# Mutating a minibinder against a Paenibacillus hydrolase

The target is diadenosine tetraphosphate hydrolase from Paenibacillus: MNCKICELHKIQPQAIIQSTEFWIIRNTSSALLPGYCILEPRRHVTTWSDLTSKEIIEMGTLIQEIESRLKFEHHAEKVYVVTISEVVSHLHLHLIPRATGMQLRGLHLIEKAITSN

The starting design is a 92-residue minibinder: GLEGLSFEERMRRFVKVDAIARKALKGANADPDSPIQLEFFRIERKFYAAKDDKGYEAARKEMIAYLEKYAADFAKDPNLGAFGNEALPLLR

The two are predicted to dock like this:
Amino acid sequence: MNCKICELHKIQPQAIIQSTEFWIIRNTSSALLPGYCILEPRRHVTTWSDLTSKEIIEMGTLIQEIESRLKFEHHAEKVYVVTISEVVSHLHLHLIPRATGMQLRGLHLIEKAITSN
Amino acid sequence: GLEGLSFEERMRRFVKVDAIARKALKGANADPDSPIQLEFFRIERKFYAAKDDKGYEAARKEMIAYLEKYAADFAKDPNLGAFGNEALPLLR
Repeated sequence: MNCKICELHKIQPQAIIQSTEFWIIRNTSSALLPGYCILEPRRHVTTWSDLTSKEIIEMGTLIQEIESRLKFEHHAEKVYVVTISEVVSHLHLHLIPRATGMQLRGLHLIEKAITSN
Repeated sequence: GLEGLSFEERMRRFVKVDAIARKALKGANADPDSPIQLEFFRIERKFYAAKDDKGYEAARKEMIAYLEKYAADFAKDPNLGAFGNEALPLLR
């Protein structure tokens, strides 16, 4: 297995904040953005077209539920959902909370969040 | 109790319960794919999927049943014991 994400799922269980049938939610531990987490399929999937229907459906409900958690726990007014997966090809979604009143936002916030991890 | 609290106030109480539970489960060094953790995550999801008091109440009843189901496991681990004493009053 050459995938860093698959390996992390096995060797760093303390970074996992939630497990479901098809997905792992991993904590980034970002000091800049409390609550910033990454949603990763359990299966080594590298393209959107390779996700099963059940994986896609669960992803959508998880995004809704994580948004609710980030709203209540971290006062998120917006949650950016970003997928690049260029350096590590295992599909992964960044869920980046922008808290109420925060001046840093949009693409500038997304870039800073991702490059700081 | 929860009498007189808005849906949003109830959810903020659950956020406190959730933080206590996650700390307790992590301290017990439980496998995130174990039944005790997977069932917790399933119920946690129901709280965050809830949109009104009815959805909140359904999730709350499931959480209480979960705590009863795993009471013996909780009793064996001092990290999990703190969950019941600190979190349950917030659910009742």

The binder's first helix lies against target F72 and E73, and its R22 hydrogen-bonds to the backbone of target I17. A binder loop passes target P13, Q14, I16 and R42. The second helix covers the target strand I17–S19 and a helical face running from E58 to R69.

All structures and outcomes here are computed predictions, untested by experiment. Each variant mutates the working design, the best binder so far, and is compared with it.

## E8→Y, R12→L and N29→A

This variant is predicted to bind far less strongly than the starting design. Binder E8 and R12 originally rest against target F72, with R12 also hydrogen-bonding to its backbone, while binder N29 hydrogen-bonds to target Q14. Leucine and alanine side chains cannot make those bonds. However, the variant has no reliable placement on the target, and no single mutation can be blamed.

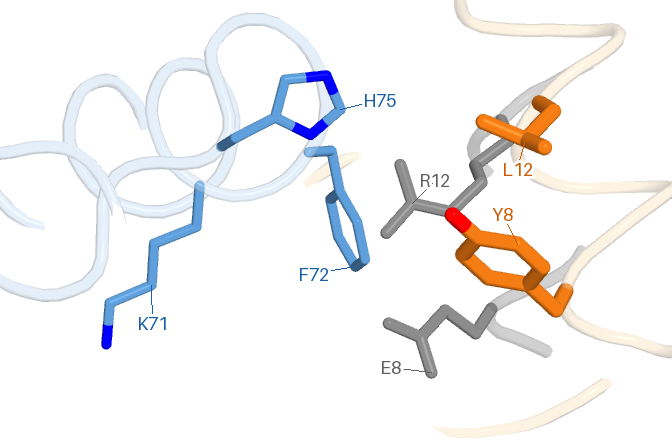
E8→Y and R12→L near target K71, F72 and H75, with old side chains gray, new ones orange and target residues blue. The close-ups each come from a single predicted structure, whose polar contacts are dashed; the text counts only contacts that most of the models share.

## M11→D, L38→N and A49→T

Once these mutations are made, the predicted interaction is severely undermined. Binder M11 had leaned on target F72, L38 had grazed target S19, and A49 had sat against target E65. Aspartate is a poor partner for an aromatic ring, which may contribute, but the new complex is too uncertain to inspect.

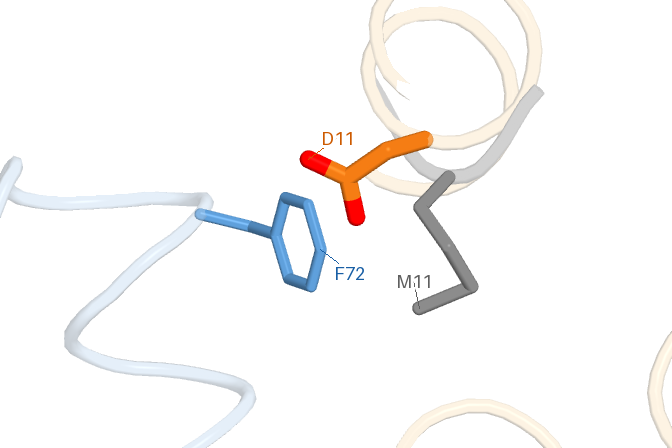
M11→D beside target F72, overlaid on the earlier pose.

## M11→E, R12→H and R22→M

All told, this variant is expected to bind much more weakly, with no dependable docking position. It changes two neighbors of target F72, again putting an acid at binder position 11. Methionine also cannot reproduce the hydrogen bond from binder R22 to the target I17 backbone. Any of these could matter.

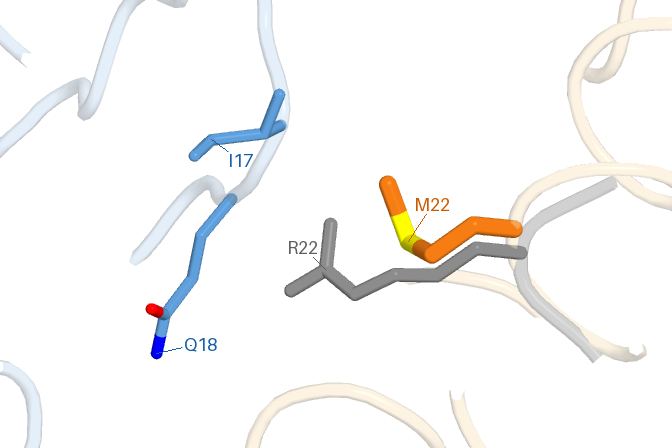
R22→M near target I17 and Q18, overlaid on the earlier pose.

## R22→V, L38→K and R45→Q

These mutations are expected to weaken the complex greatly, and its geometry becomes uncertain. Binder R45 had formed salt bridges with target E58 and E65, hydrogen-bonded to T61 and lain against L62. Neutral glutamine cannot replace that charge pairing, though the changes at binder positions 22 and 38 may share the blame.

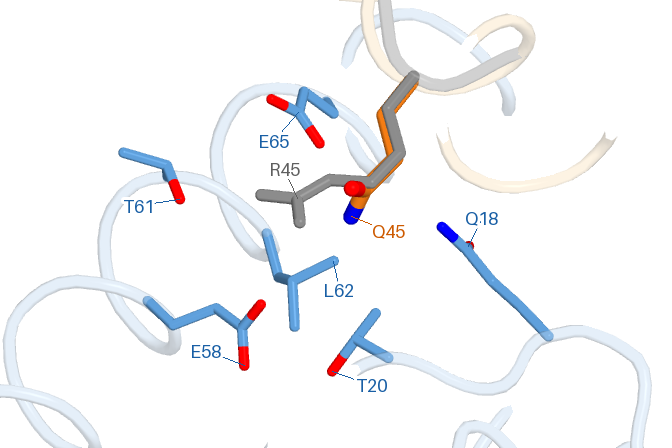
R45→Q among target E58, T61, L62 and E65, overlaid on the earlier pose.

## F47→V

With F47→V, the binder is predicted to hold the target more firmly. This second-helix position makes no lasting target contact as either phenylalanine or valine, so contacts don't explain the gain. The smaller side chain may change how the binder's own helices settle. The variant becomes the working design.

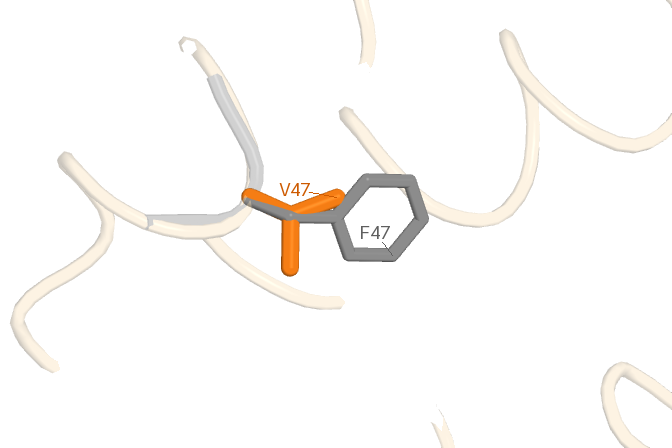
F47→V, with no target residue close enough to draw.

## R22→Q, E44→V and R45→E

It seems from the prediction that this variant binds far less strongly, with no trustworthy pose. In the working design, binder R22 pairs with target E73 while lying near the like-charged R69, and binder E44 skims target Q18 and R69. R45→E puts an acid where arginine had bridged target E58 and E65. Repulsion is plausible, but this mutation is not tested alone.

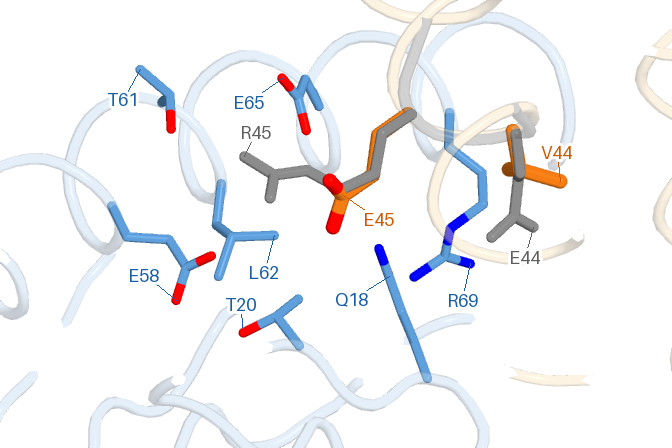
R45→E and E44→V near target Q18, E58, E65 and R69, overlaid on the earlier pose.

## K26→Q

Once K26→Q is made, the predicted interaction is about as strong as before. At this stage the first-helix lysine only brushes target Q14, and glutamine brushes Q14, I16 and I17. Binder N29 loses its hydrogen bond to target Q14. The positive charge appears dispensable, but the working design keeps K26.

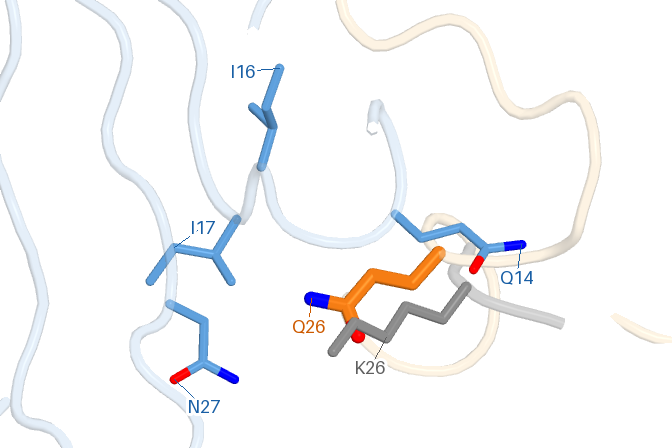
K26→Q beside target Q14, I16 and I17.

## D33→F

All told, the D33→F variant is predicted to bind more strongly. The loop aspartate had a hydrogen bond to target S19 and a salt bridge with R42. Phenylalanine instead nestles against target I16, S19, I24 and R42.

Exposed polar pairs compete with water, so covering two isoleucines with a ring plausibly pays better. Elsewhere, binder D18 no longer sits close to the like-charged target E73, and binder N29 loses its bond to target Q14. F33 joins V47 in the working design.

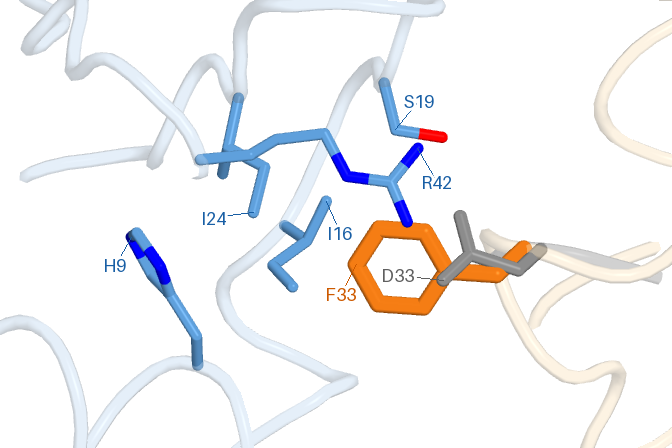
D33→F among target I16, S19, I24 and R42.

## Y48→R

Y48→R is expected to weaken the complex sharply, leaving its arrangement unresolved. The second-helix tyrosine lies across target E65, S68 and R69, and its backbone hydrogen-bonds to S68. Arginine could in principle pair with E65, but it lacks the broad ring that seems to suit this surface.

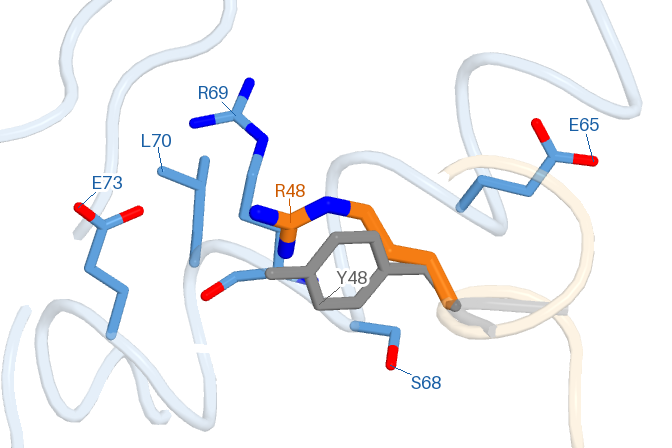
Y48→R near target E65, S68 and R69, overlaid on the earlier pose.

## V15→A, A19→M and F41→S

With these mutations, the binder is predicted to hold the target about as firmly. Binder A15 keeps valine's contacts with target F72 and E73, and binder M19 reaches E73, which alanine did not. Binder F41 had covered target I17–S19, whereas serine hydrogen-bonds to Q18 and the S19 backbone.

Binder E44 gains a salt bridge with target R69, and binder Y48 a hydrogen bond to target E73. However, binder D18 approaches that same acid, and binder P32 loses its backbone bond to target S19. Gains and losses may cancel, and the working design stays as it is.

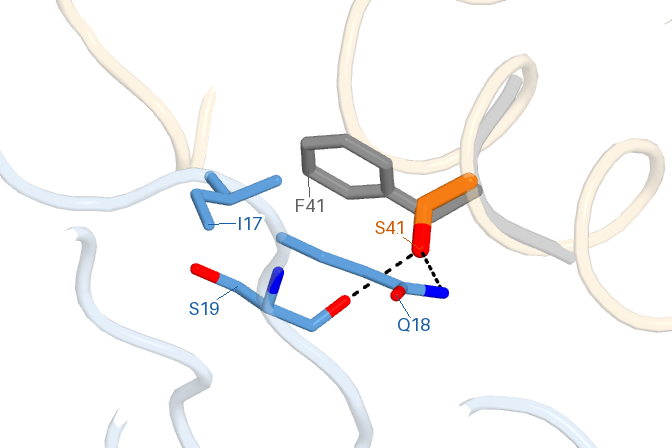
F41→S beside target I17, Q18 and S19.

## Y48→D

It seems that the Y48→D variant binds far less strongly, and the prediction offers no credible docking. Short, acidic aspartate is unlikely to span target E65, S68 and R69 as tyrosine does. Since both charges fare badly here, loss of the ring is the simplest shared explanation.

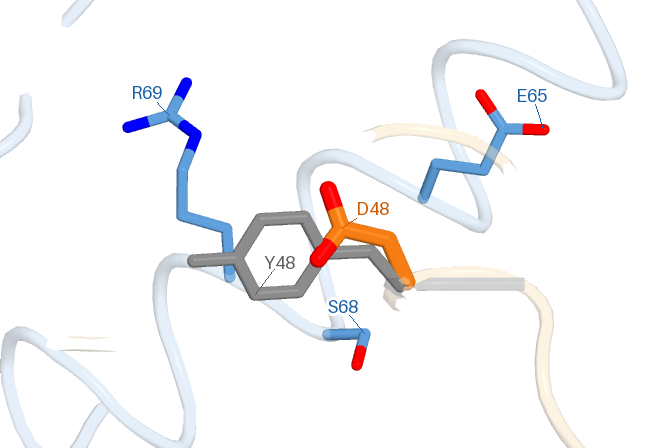
Y48→D near target E65, S68 and R69, overlaid on the earlier pose.

## V15→R

Once V15→R is made, the predicted interaction is badly undermined. Valine touches target F72 and E73, while arginine keeps only F72, despite its charge complementing E73. Binder E8 and M11 lose F72, and binder K26 loses a bond to the target Q14 backbone, although binder L38 gains contact with target T20. The long side chain probably displaces the first helix.

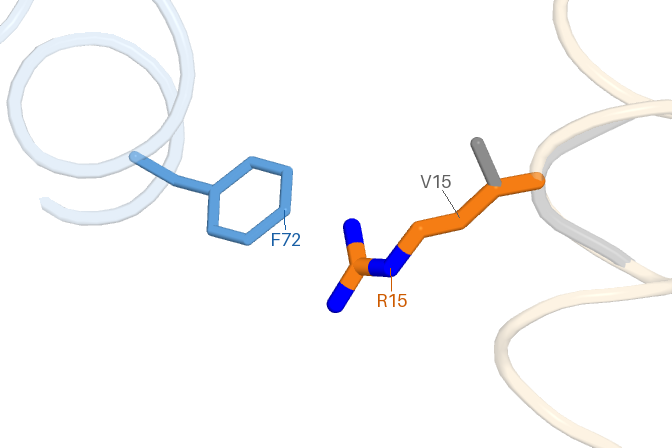
V15→R beside target F72, with the old binder overlaid on the new pose.

## V15→A, D18→G and F41→S

All told, this variant is expected to bind more weakly. Binder A15 still meets target F72 and E73, but G18 drops aspartate's light touch on target R69. Binder S41 now only skims target Q18 and S19, without its earlier hydrogen bonds. Binder K26 and Y48 also lose their bonds to target Q14 and S68, respectively.

V15→A and F41→S were tolerated alongside A19→M with D18 intact, so their effect may depend on their neighbors.

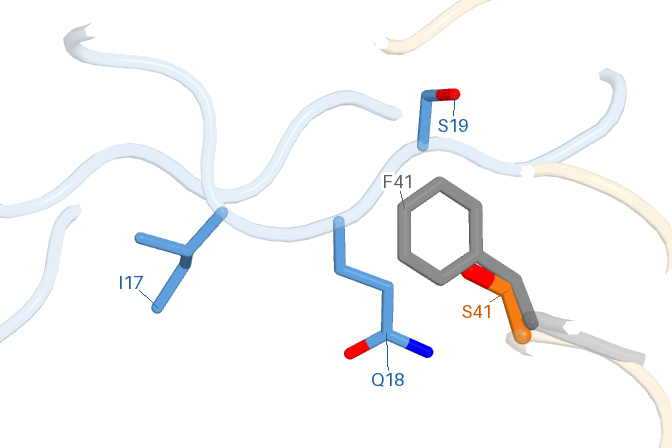
F41→S near target I17, Q18 and S19.

## E8→M

E8→M is expected to weaken the complex. Both glutamate and methionine lie against target F72 from the first helix, so the contacts don't account for the loss. A greasier side chain beside an aromatic ring is not automatically an improvement.

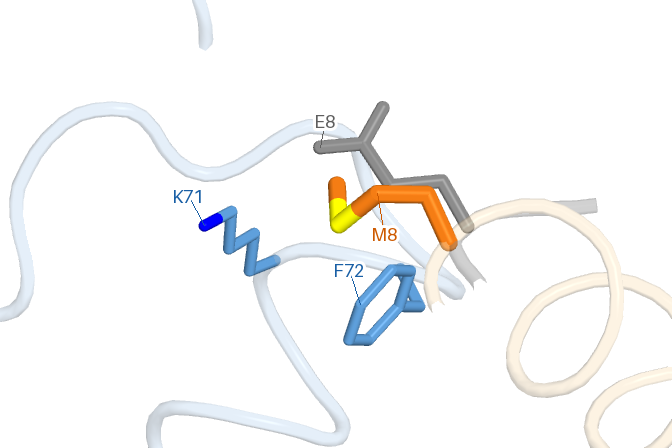
E8→M beside target K71 and F72.

## E44→M

With E44→M, the binder is predicted to hold the target much less firmly, and no clear binding position emerges. This second-helix glutamate only grazes target Q18, which does little to explain so large a drop. Its charge may help in ways that direct contacts miss.

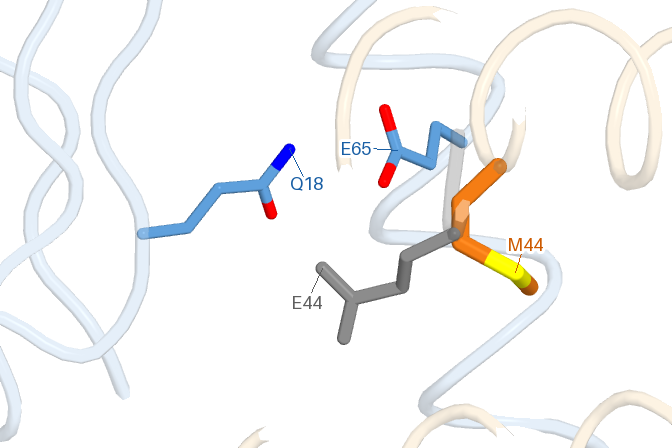
E44→M near target Q18 and E65.

## D18→G, L38→M and K54→A

It seems from the prediction that this variant binds more strongly. Binder L38 had just reached target S19, whereas flexible methionine settles against target T20. Binder G18 gives up a faint contact with target R69, and position 54, in the third helix, has no steady target contact before or after. Binder N29 regains its bond to target Q14, while binder K26 and Y48 lose theirs to target Q14 and S68.

The T20 contact is an appealing explanation, but no mutation is isolated, and D18→G also appeared in a variant predicted to be weaker. All three enter the working design.

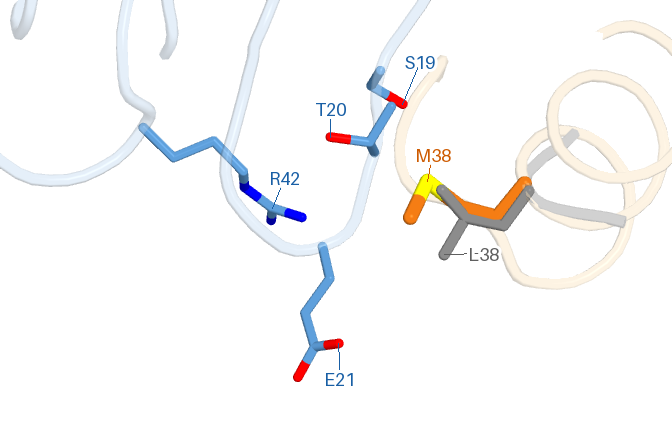
L38→M near target S19, T20, E21 and R42.

## K26→A, M38→R and N79→D

Once these mutations are made, the predicted interaction is greatly undermined. Binder R38 loses methionine's contact with target T20 and puts its positive charge near target R42, a likely source of repulsion. Binder A26 touches target Q14 as lightly as lysine did, and position 79, in the fourth helix, stays clear of the target. Binder N29 also loses its bond to target Q14, so R38 is only a suspect. None of the three is kept.

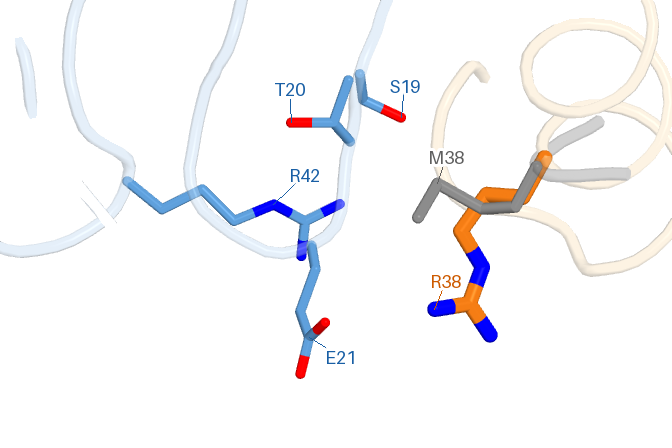
M38→R near target S19, T20, E21 and R42.

## The final design

The best design carries D18→G, D33→F, L38→M, F47→V and K54→A. It has a confidently modelled interface and is predicted to bind far more strongly than the start.

Its sequence is: GLEGLSFEERMRRFVKVGAIARKALKGANADPFSPIQMEFFRIERKVYAAKDDAGYEAARKEMIAYLEKYAADFAKDPNLGAFGNEALPLLR

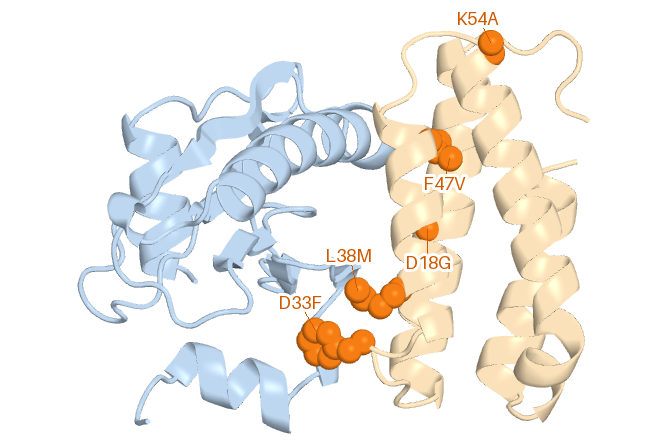
The final complex, with the target pale blue, the binder pale orange and side chains that differ from the start as orange spheres.

## What this target wants

The predictions favor an aromatic ring at binder position 33, against target I16 and I24, and tyrosine at 48, across target E65, S68 and R69, where neither arginine nor aspartate substitutes. They favor surrounding target F72 with binder E8, M11, R12 and a small residue at 15. Binder R45 complements target E58 and E65, while binder R22 bonds to the target I17 backbone, though both arginines were changed only in combinations.

Along the target's I17–T20 stretch, the favored design has phenylalanine at binder position 41 and methionine at 38, with serine at 41 tolerated in only one setting. Away from the interface, valine is preferred to phenylalanine at 47.

The predictions argue against arginine at binder position 15 and against swapping E8 or E44 for methionine. More tentatively, they disfavor acids at 11 and 45, and a positive charge at 38, next to target R42.